A tyrosine on one strand of the target, a PilZ domain-containing protein from Nitrospira, stands out in this site, where the nanobody binder gathers much of its CDR2 loop around it. All structures and binding changes here are computational predictions, not experimental observations.

Target sequence: MKTYTIRKTVRTSARCQLCYFCDGSLTTGIVWDLSEVGWRAAGERPVHAGTESTVYMTILEGDQSHNILIDAAVVRWSDGQISGWEILRMDEANRTRLTHFVEKLRAASPTEKVLTGSHP

Starting nanobody: EVQLVESGGGLVQPGGSLTLSCAASGFTFTPQAMAWYRQAPGKKRELVAGVKIDGRTHYMDSVKGRFTISRDNAKNSVYLQMNSLRAEDTAVYYCAAAGLGSDGILRLYWGQGTLVTVSS

Backbone model:
């Protein structure tokens, strides 16, 4: 069983942000924790568990921005404006870019924690 | 500073056509998404159509087949081609863009609006 690592929330929030359509509106959010299979995020608006969406993830590194397209992701749990998402579908190019970014986050982090599961 | 300037609104007869344009300036990076919203008197503002940086589009049901959204990433511009206009399309149309501000935070920015009146 694979696990994913929760990263420091403040620095990731500045570097990794989301854009998606929800309830007939364009919505933004900030990623707190990221792994190869999902994320925990704070959004402008509450989302409901079971919501599926196409999500554009924007990563800011210095003076460069990079986009990662998640073709489908689903909200697995929601607690106010914080929610946990699971990736359902993305193409191989975007999966490679996500994996490289997650590896960079892990290499830059002093944390040695490995958390099992995807819920807080 | 980020600015969005709409143009192309006006008076048109039912069944007619208009093209709305919106030019965005002040973004360091190409906006992740651009959209048109509208607000009729006494009604809430509603998303009409949106387009992401990769060209994927979203439309409200009542305009599908009649309206086409497009963007020119090099000019940071978004367009709404409105065909087969109906009286219920009468509204102030607002350009919106989701993009990174100078503080690196992804936000939704708004133009001042352009009036479209569909009347005999």
């Amino acid at each position: 069983m694979k696990t994913y690592t929760i990263r420091k929330t403040v620095r990731t929030s500045a570097r990794c942000q989301l854009c998606y359509f929800c309830d007939g509106s364009l919505t933004t959010g900030i990623v707190w924790d990221l792994s190869e299979v999902g994320w925990r995020a704070a959004g402008e608006r509450p989302v409901h568990a079971g919501t599926e969406s196409t999500v554009y993830m924007t990563i800011l590194e210095g003076d460069q921005s990079h986009n990662i397209l998640i073709d489908a992701a689903v909200v697995r749990w929601s607690d106010g404006q914080i929610s946990g998402w699971e990736i359902l579908r993305m193409d191989e190019a975007n999966r490679t870019r996500l994996t490289h970014f997650v590896e960079k986050l892990r290499a830059a982090s002093p944390t040695e924690k490995v958390l099992t599961g995807s819920h807080p | 500073e980020v600015q969005l300037v709409e143009s192309g609104g006006g008076l048109v007869q039912p069944g007619g056509s208009l093209t709305l344009s919106c030019a965005a300036s002040g973004f360091t990076f190409t906006p992740q998404a651009m959209a048109w919203y509208r607000q009729a008197p006494g009604k809430k503002r509603e998303l009409v159509a949106g387009v992401k940086i990769d060209g994927r589009t979203h439309y409200m049901d009542s305009v599908k087949g009649r309206f086409t959204i497009s963007r020119d990433n090099a000019k940071n511009s978004v367009y709404l081609q409105m065909n087969s206009l109906r009286a219920e399309d009468t509204a102030v149309y607002y350009c919106a863009a989701a993009g990174l501000g100078s503080d690196g935070i992804l936000r939704l920015y708004w133009g001042q609006g352009t009036l479209v009146t569909v009347s005999s």

Numbering runs sequentially along each chain, not by an antibody scheme. The tyrosine is the target's Tyr56, part of a surface formed mostly by strands. The binder's CDR1 reaches the target's Cys19 and Thr58, its framework lies over the target's Phe21 and Ser25, and its CDR3 runs along the target's Gln17. Each variant adds two binder mutations to the running best, so neither can be judged alone.

## Variant 1: I53S and I105S

The binder's Ile53 rests against the target's Tyr56, while its Ile105 only grazes the target's Gln17. On a quick pass, the two serines seem to hurt predicted binding badly. The model cannot place this variant reliably, but lost nonpolar cover on the tyrosine is a possible cause.

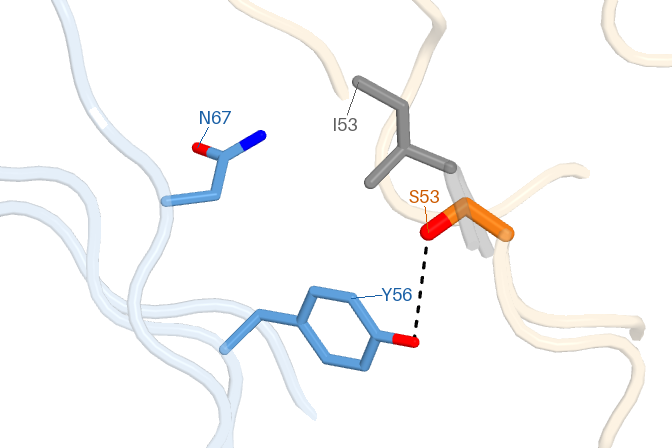
I53S is shown with the old side chain in gray, the new one in orange, and the target's Tyr56 and Asn67 in blue. Here and below, any dashes link polar atoms that lie close in one sampled model; the text counts only contacts that most of the models share.

## Variant 2: I105Q and L106S

Next to the lightly engaged Ile105, the binder's Leu106 lies against the target's Gln17 and Thr28, and its backbone hydrogen-bonds to that glutamine. Modeling suggests that these mutations cost the binder much of its affinity. No dependable complex emerges, and serine may be too small and polar to replace the leucine.

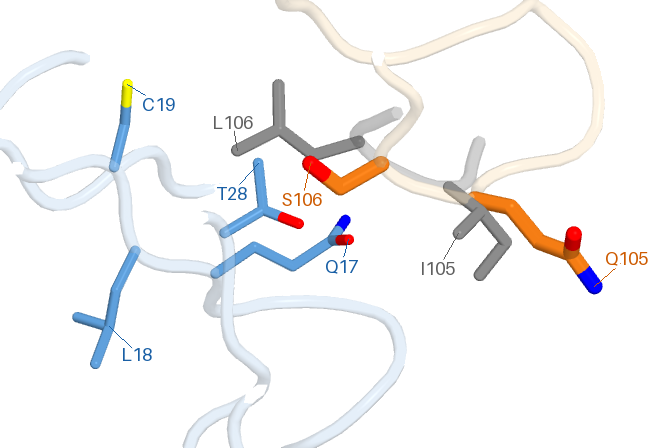
L106S and I105Q are overlaid on the earlier pose, with the target's Gln17, Leu18, Cys19 and Thr28.

## Variant 3: F29N and L100I

The binder's Phe29 covers the target's Leu60, Asp63, Gln64 and Ser65, while its Leu100 only skims the surface. The pair is predicted to be strongly unfavorable for binding. The new contacts are uncertain, though asparagine probably cannot supply the ring's broad packing face.

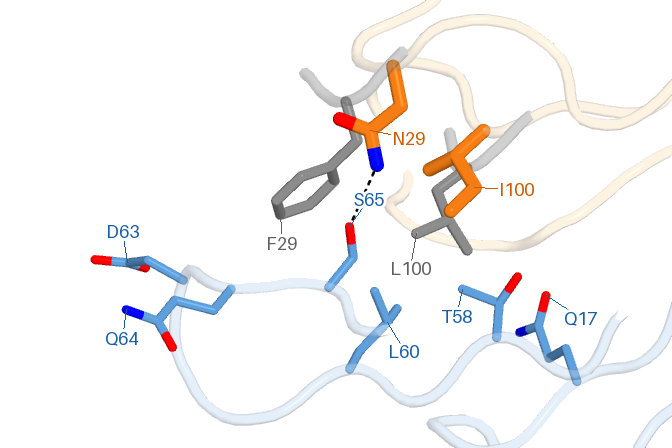
F29N and L100I appear with the target's Leu60, Asp63, Gln64 and Ser65.

## Variant 4: G50R and I105V

The binder's Gly50 and Ile105 just reach the target's Phe21 and Gln17, respectively. Against the target, this variant is predicted to perform far worse than the running best. Its placement is unresolved, and there may be no room for arginine where glycine sits.

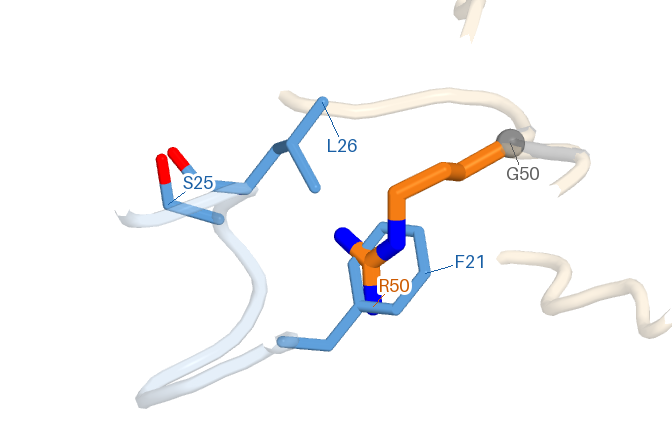
G50R is overlaid on the earlier pose, with the target's Phe21, Ser25 and Leu26.

## Variant 5: I53W and D54F

The binder's Ile53 and Asp54 both contact the target's Tyr56, and the aspartate hydrogen-bonds to it. At first look, the aromatic replacements seem to damage modeled binding severely. No reliable structure shows why, but phenylalanine cannot make that side-chain bond, and two large rings may crowd the tyrosine.

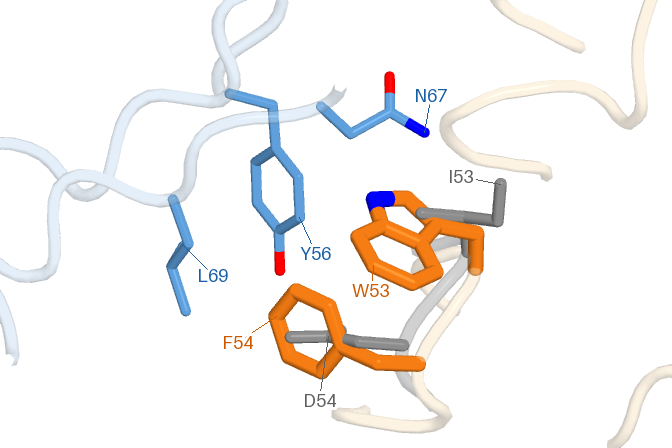
I53W and D54F appear with the target's Tyr56, Asn67 and Leu69.

## Variant 6: Q32S and L106Q

The binder's Gln32 touches the target's Cys19 and hydrogen-bonds to its Thr58, while the binder's Leu106 meets the target's Gln17 and Thr28. Modeling suggests a large loss of affinity. The binding geometry is unclear, but serine may fall short of the threonine, and glutamine may pack less well than leucine.

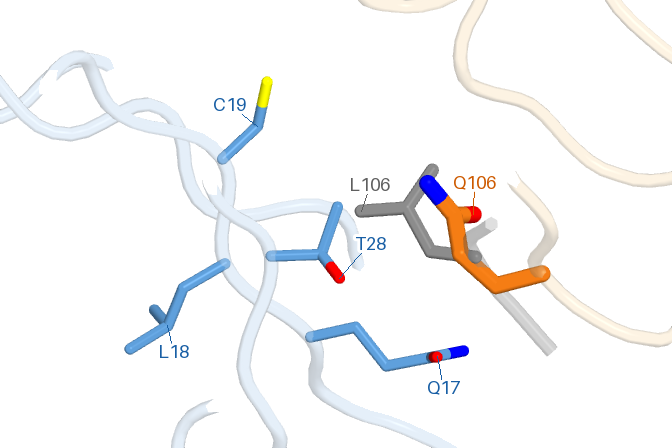
L106Q is overlaid on the earlier pose, with the target's Gln17, Leu18, Cys19 and Thr28.

## Variant 7: F29G and L106I

The binder's Phe29 sits on the patch around the target's Gln64, and its Leu106 on the target's Gln17 and Thr28. These mutations are computed to be highly unfavorable for binding. The model settles on no clear arrangement. Losing the ring could suffice, although isoleucine's different branching may also fit poorly.

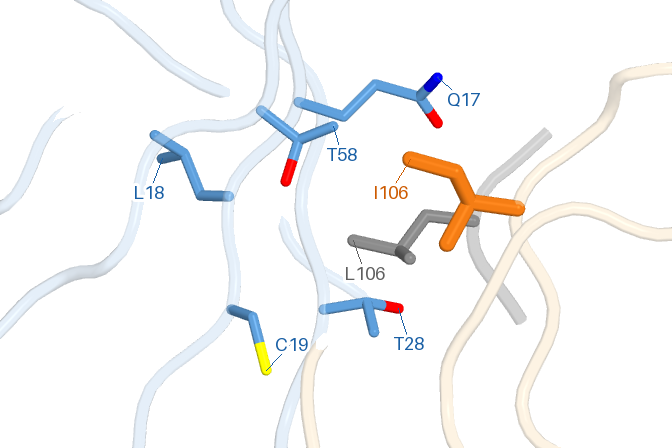
L106I is overlaid on the earlier pose, with the target's Gln17, Cys19 and Thr28.

## Variant 8: R56E and L108Q

The binder's Arg56 forms a salt bridge with the target's Asp71, and its Leu108 leans on the target's Leu26. The variant is expected to bind far worse than the running best. Its contacts cannot be trusted, but glutamate would likely repel the aspartate, and glutamine would put a polar group against a hydrophobic partner.

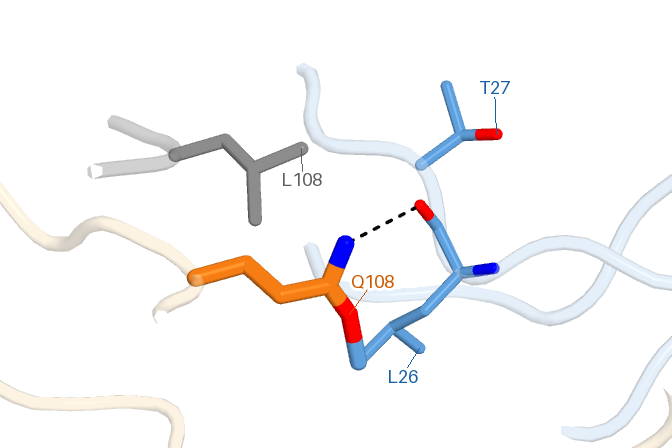
L108Q appears with the target's Leu26 and Thr27.

## Variant 9: G104N and L106A

The binder's Gly104 and Leu106 both hold the target's Gln17 through backbone hydrogen bonds. A quick pass predicts that this pair hurts binding greatly. No convincing complex forms in the model. Since backbone bonds need no particular side chain, lost leucine packing or an altered loop shape seems a plausible cause.

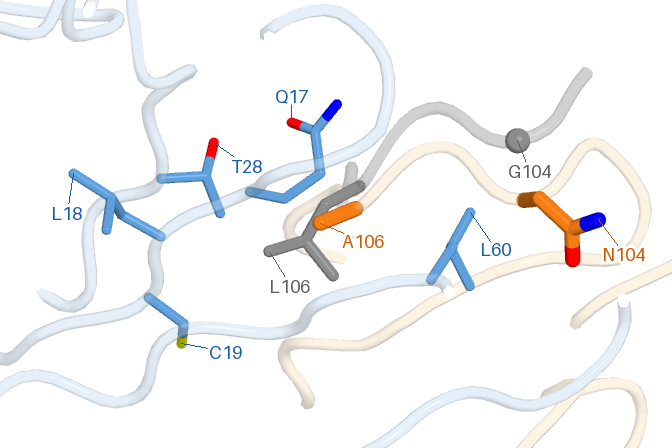
L106A and G104N appear with the target's Gln17, Thr28 and Leu60.

## Variant 10: Q32L and G104L

The binder's Gln32 contacts the target's Cys19 and hydrogen-bonds to its Thr58, while the binder's Gly104 offers only backbone to the target's Gln17. Modeling suggests that the binder gains affinity with the two leucines, and this becomes the running best.

The binder's Leu32 gives up the hydrogen bond but packs against the target's Cys19 and Thr58. Its Leu104 keeps the backbone bond and reaches the target's Leu60, and its Leu106 now also meets the target's Leu18. Added nonpolar contact probably outweighs the lost polar bond.

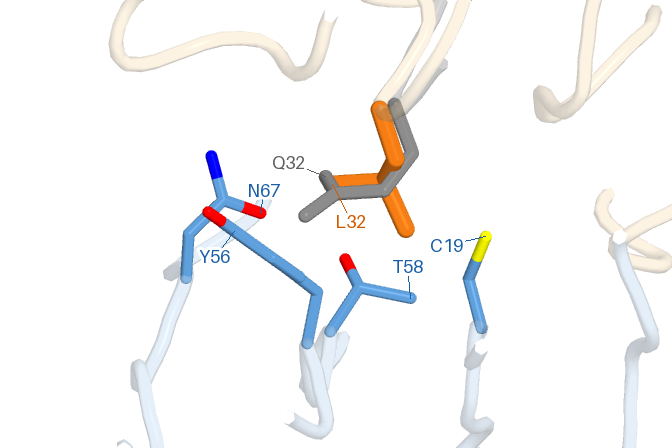
Q32L appears with the target's Cys19, Tyr56, Thr58 and Asn67.

## Variant 11: L32Y and H58F

The binder's new Leu32 lies on the target's Cys19 and Thr58, and its His58 on the target's Phe21. The pair is predicted to be very unfavorable for binding. The resulting pose is uncertain. Tyrosine may be too bulky here, or histidine's polarity may matter in a way its contacts do not reveal.

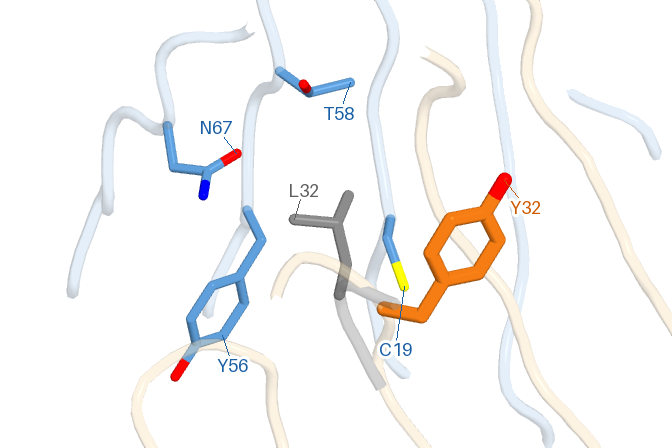
L32Y is overlaid on the earlier pose, with the target's Cys19, Tyr56, Thr58 and Asn67.

## Variant 12: F29S and L106N

The binder's Phe29 now contacts the target's Leu60, Gln64 and Ser65, and its Leu106 nestles among the target's Gln17, Leu18, Cys19 and Thr28. In the model, this variant performs far worse than the running best. It finds no dependable placement, plausibly because two hydrophobic anchors become small and polar together.

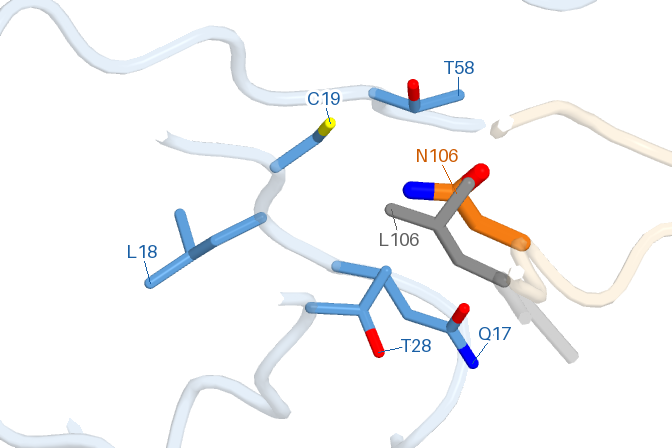
L106N appears with the target's Gln17, Leu18, Cys19 and Thr28.

## Variant 13: I105T and L106H

The binder's Ile105 still only brushes the target's Gln17, whereas its Leu106 packs between that residue and the target's Thr28. On a quick pass, the mutations seem to weaken predicted binding sharply. The interface is unresolved, but histidine's flat, polar ring may suit the leucine's niche poorly.

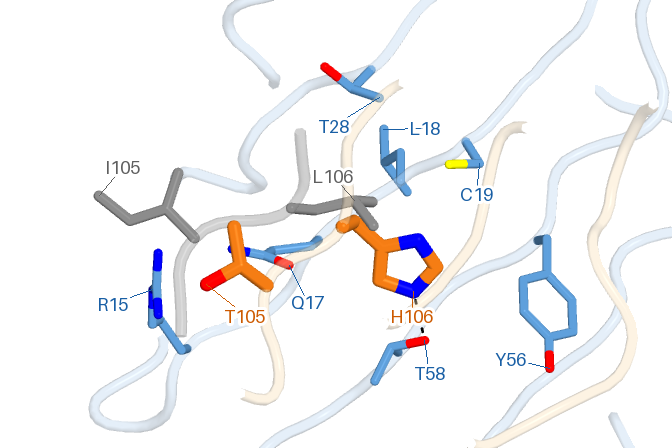
L106H and I105T appear with the target's Arg15, Gln17, Leu18, Cys19 and Thr28.

## Variant 14: L32I and I105R

The binder's Leu32 touches the target's Cys19 and Thr58, and its Ile105 makes only glancing contact with the target's Gln17. Modeling suggests a large gain in affinity, and both mutations join G104L in the running best.

The binder's Ile32 keeps the target's Cys19 and trades its Thr58 for its Tyr56 and Asn67, while the binder's Ile53 leaves that tyrosine. The binder's Arg105 lies against the target's Ile30. Isoleucine's branching may fit better, and arginine, which shows no salt bridge, may contribute through the reach of its long aliphatic stem.

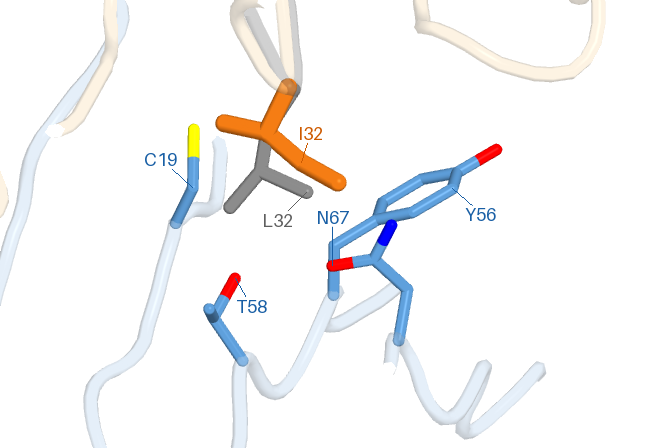
L32I appears with the target's Cys19, Tyr56, Thr58 and Asn67.

## Variant 15: I32L and L104T

The binder's Ile32 contacts the target's Cys19, Tyr56 and Asn67, and its Leu104 now makes just the backbone bond to the target's Gln17. The pair is computed to be strongly unfavorable for binding.

The binder's Leu32 keeps those partners and adds the target's Thr58, while its Thr104 retains the bond and touches the target's Leu60. These local contacts do not explain the drop. Elsewhere, the binder's Tyr37 loses its hydrogen bond to the target's Ser25, which may reflect a shift in seating.

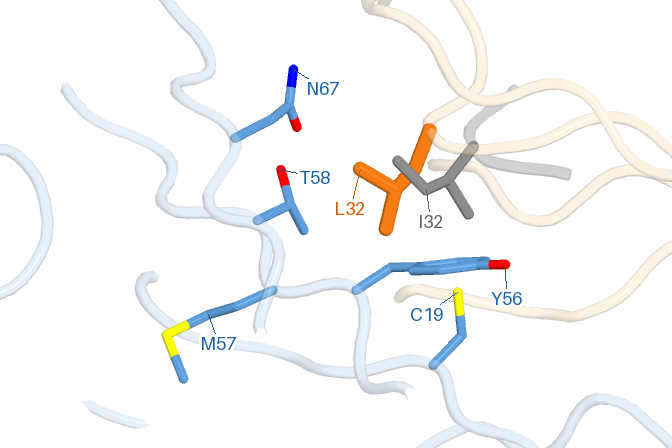
I32L appears with the target's Cys19, Tyr56, Thr58 and Asn67.

## Variant 16: A33I and R56M

The binder's Ala33 rests on the target's Leu26, and its Arg56 pairs with the target's Asp71. Against the target, the variant is predicted to perform far worse than the running best.

The binder's Ile33 adds the target's Cys19 and Phe21, and its Ala98 regains the target's Leu26. However, methionine forfeits the salt bridge and scarcely reaches the target's Tyr56. The binder's Ile32 and His58 also lose the target's Asn67 and Phe21, respectively. The extra packing apparently cannot repay the missing charge pair and disturbed neighbors.

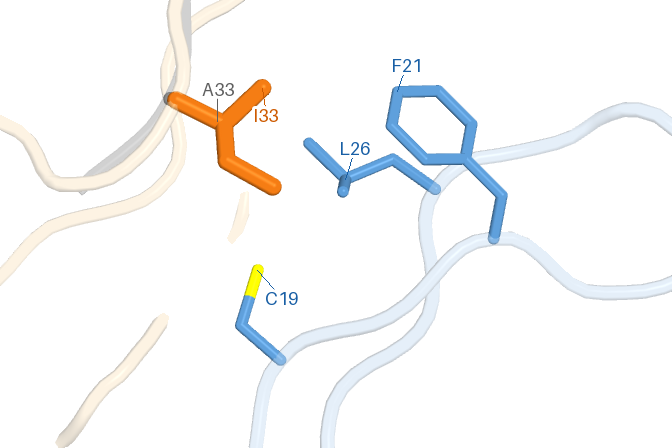
A33I appears with the target's Cys19, Phe21 and Leu26.

## Variant 17: D54N and L104Y

The binder's Asp54 touches and hydrogen-bonds to the target's Tyr56, while its Leu104 backbone bonds to the target's Gln17. At first look, these mutations seem to hurt computed binding badly. No trustworthy pose results. Asparagine may accept the tyrosine's hydrogen bond more weakly, or the new ring may crowd CDR3.

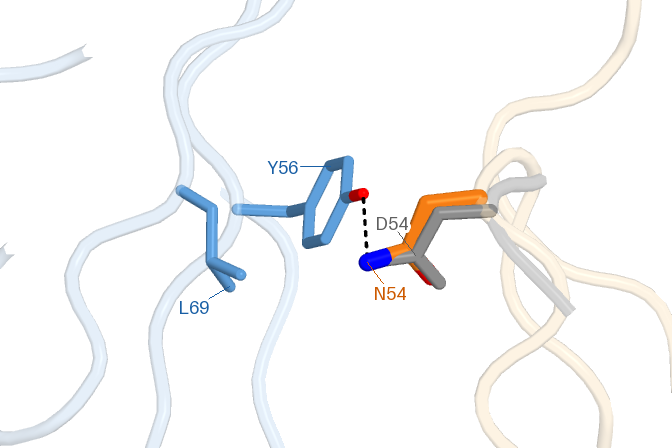
D54N appears with the target's Tyr56 and Leu69.

## What the predictions favor

Variant 14 is the overall best, carrying Q32I, G104L and I105R relative to the start. It is predicted to bind far better than the starting nanobody, and its interface is modeled with confidence.

Final nanobody: EVQLVESGGGLVQPGGSLTLSCAASGFTFTPIAMAWYRQAPGKKRELVAGVKIDGRTHYMDSVKGRFTISRDNAKNSVYLQMNSLRAEDTAVYYCAAAGLGSDLRLRLYWGQGTLVTVSS

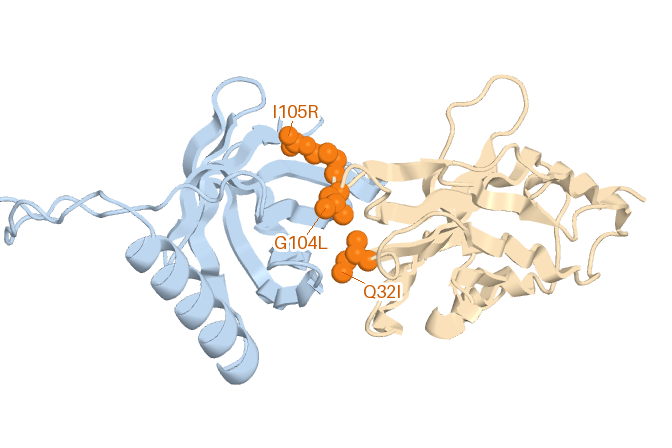
The final complex shows the target in pale blue and the binder in pale orange, with the Q32I, G104L and I105R side chains as orange spheres.

The predictions favor a medium-sized aliphatic residue at binder position 32, facing the target's Cys19 and Tyr56. The best combination has isoleucine there, leucine at 104 and a long arginine at 105 reaching the target's Ile30, although their separate contributions are unknown.

They also favor keeping the binder's hydrophobic anchors: Phe29 by the target's Gln64 and Ser65, Leu108 on the target's Leu26, and Leu106 between the target's Gln17 and Thr28. Every variant replacing that last leucine fares far worse, always alongside another mutation. The polar links to preserve join the binder's Asp54, Arg56, Tyr37 and CDR3 backbone to the target's Tyr56, Asp71, Ser25 and Gln17, respectively.

On this paired evidence, the predictions argue against shrinking the anchors or making them polar, removing the charges at binder positions 54 and 56, enlarging the binder's Ala33 or Gly50, and placing large aromatic rings at its positions 32, 53 or 104.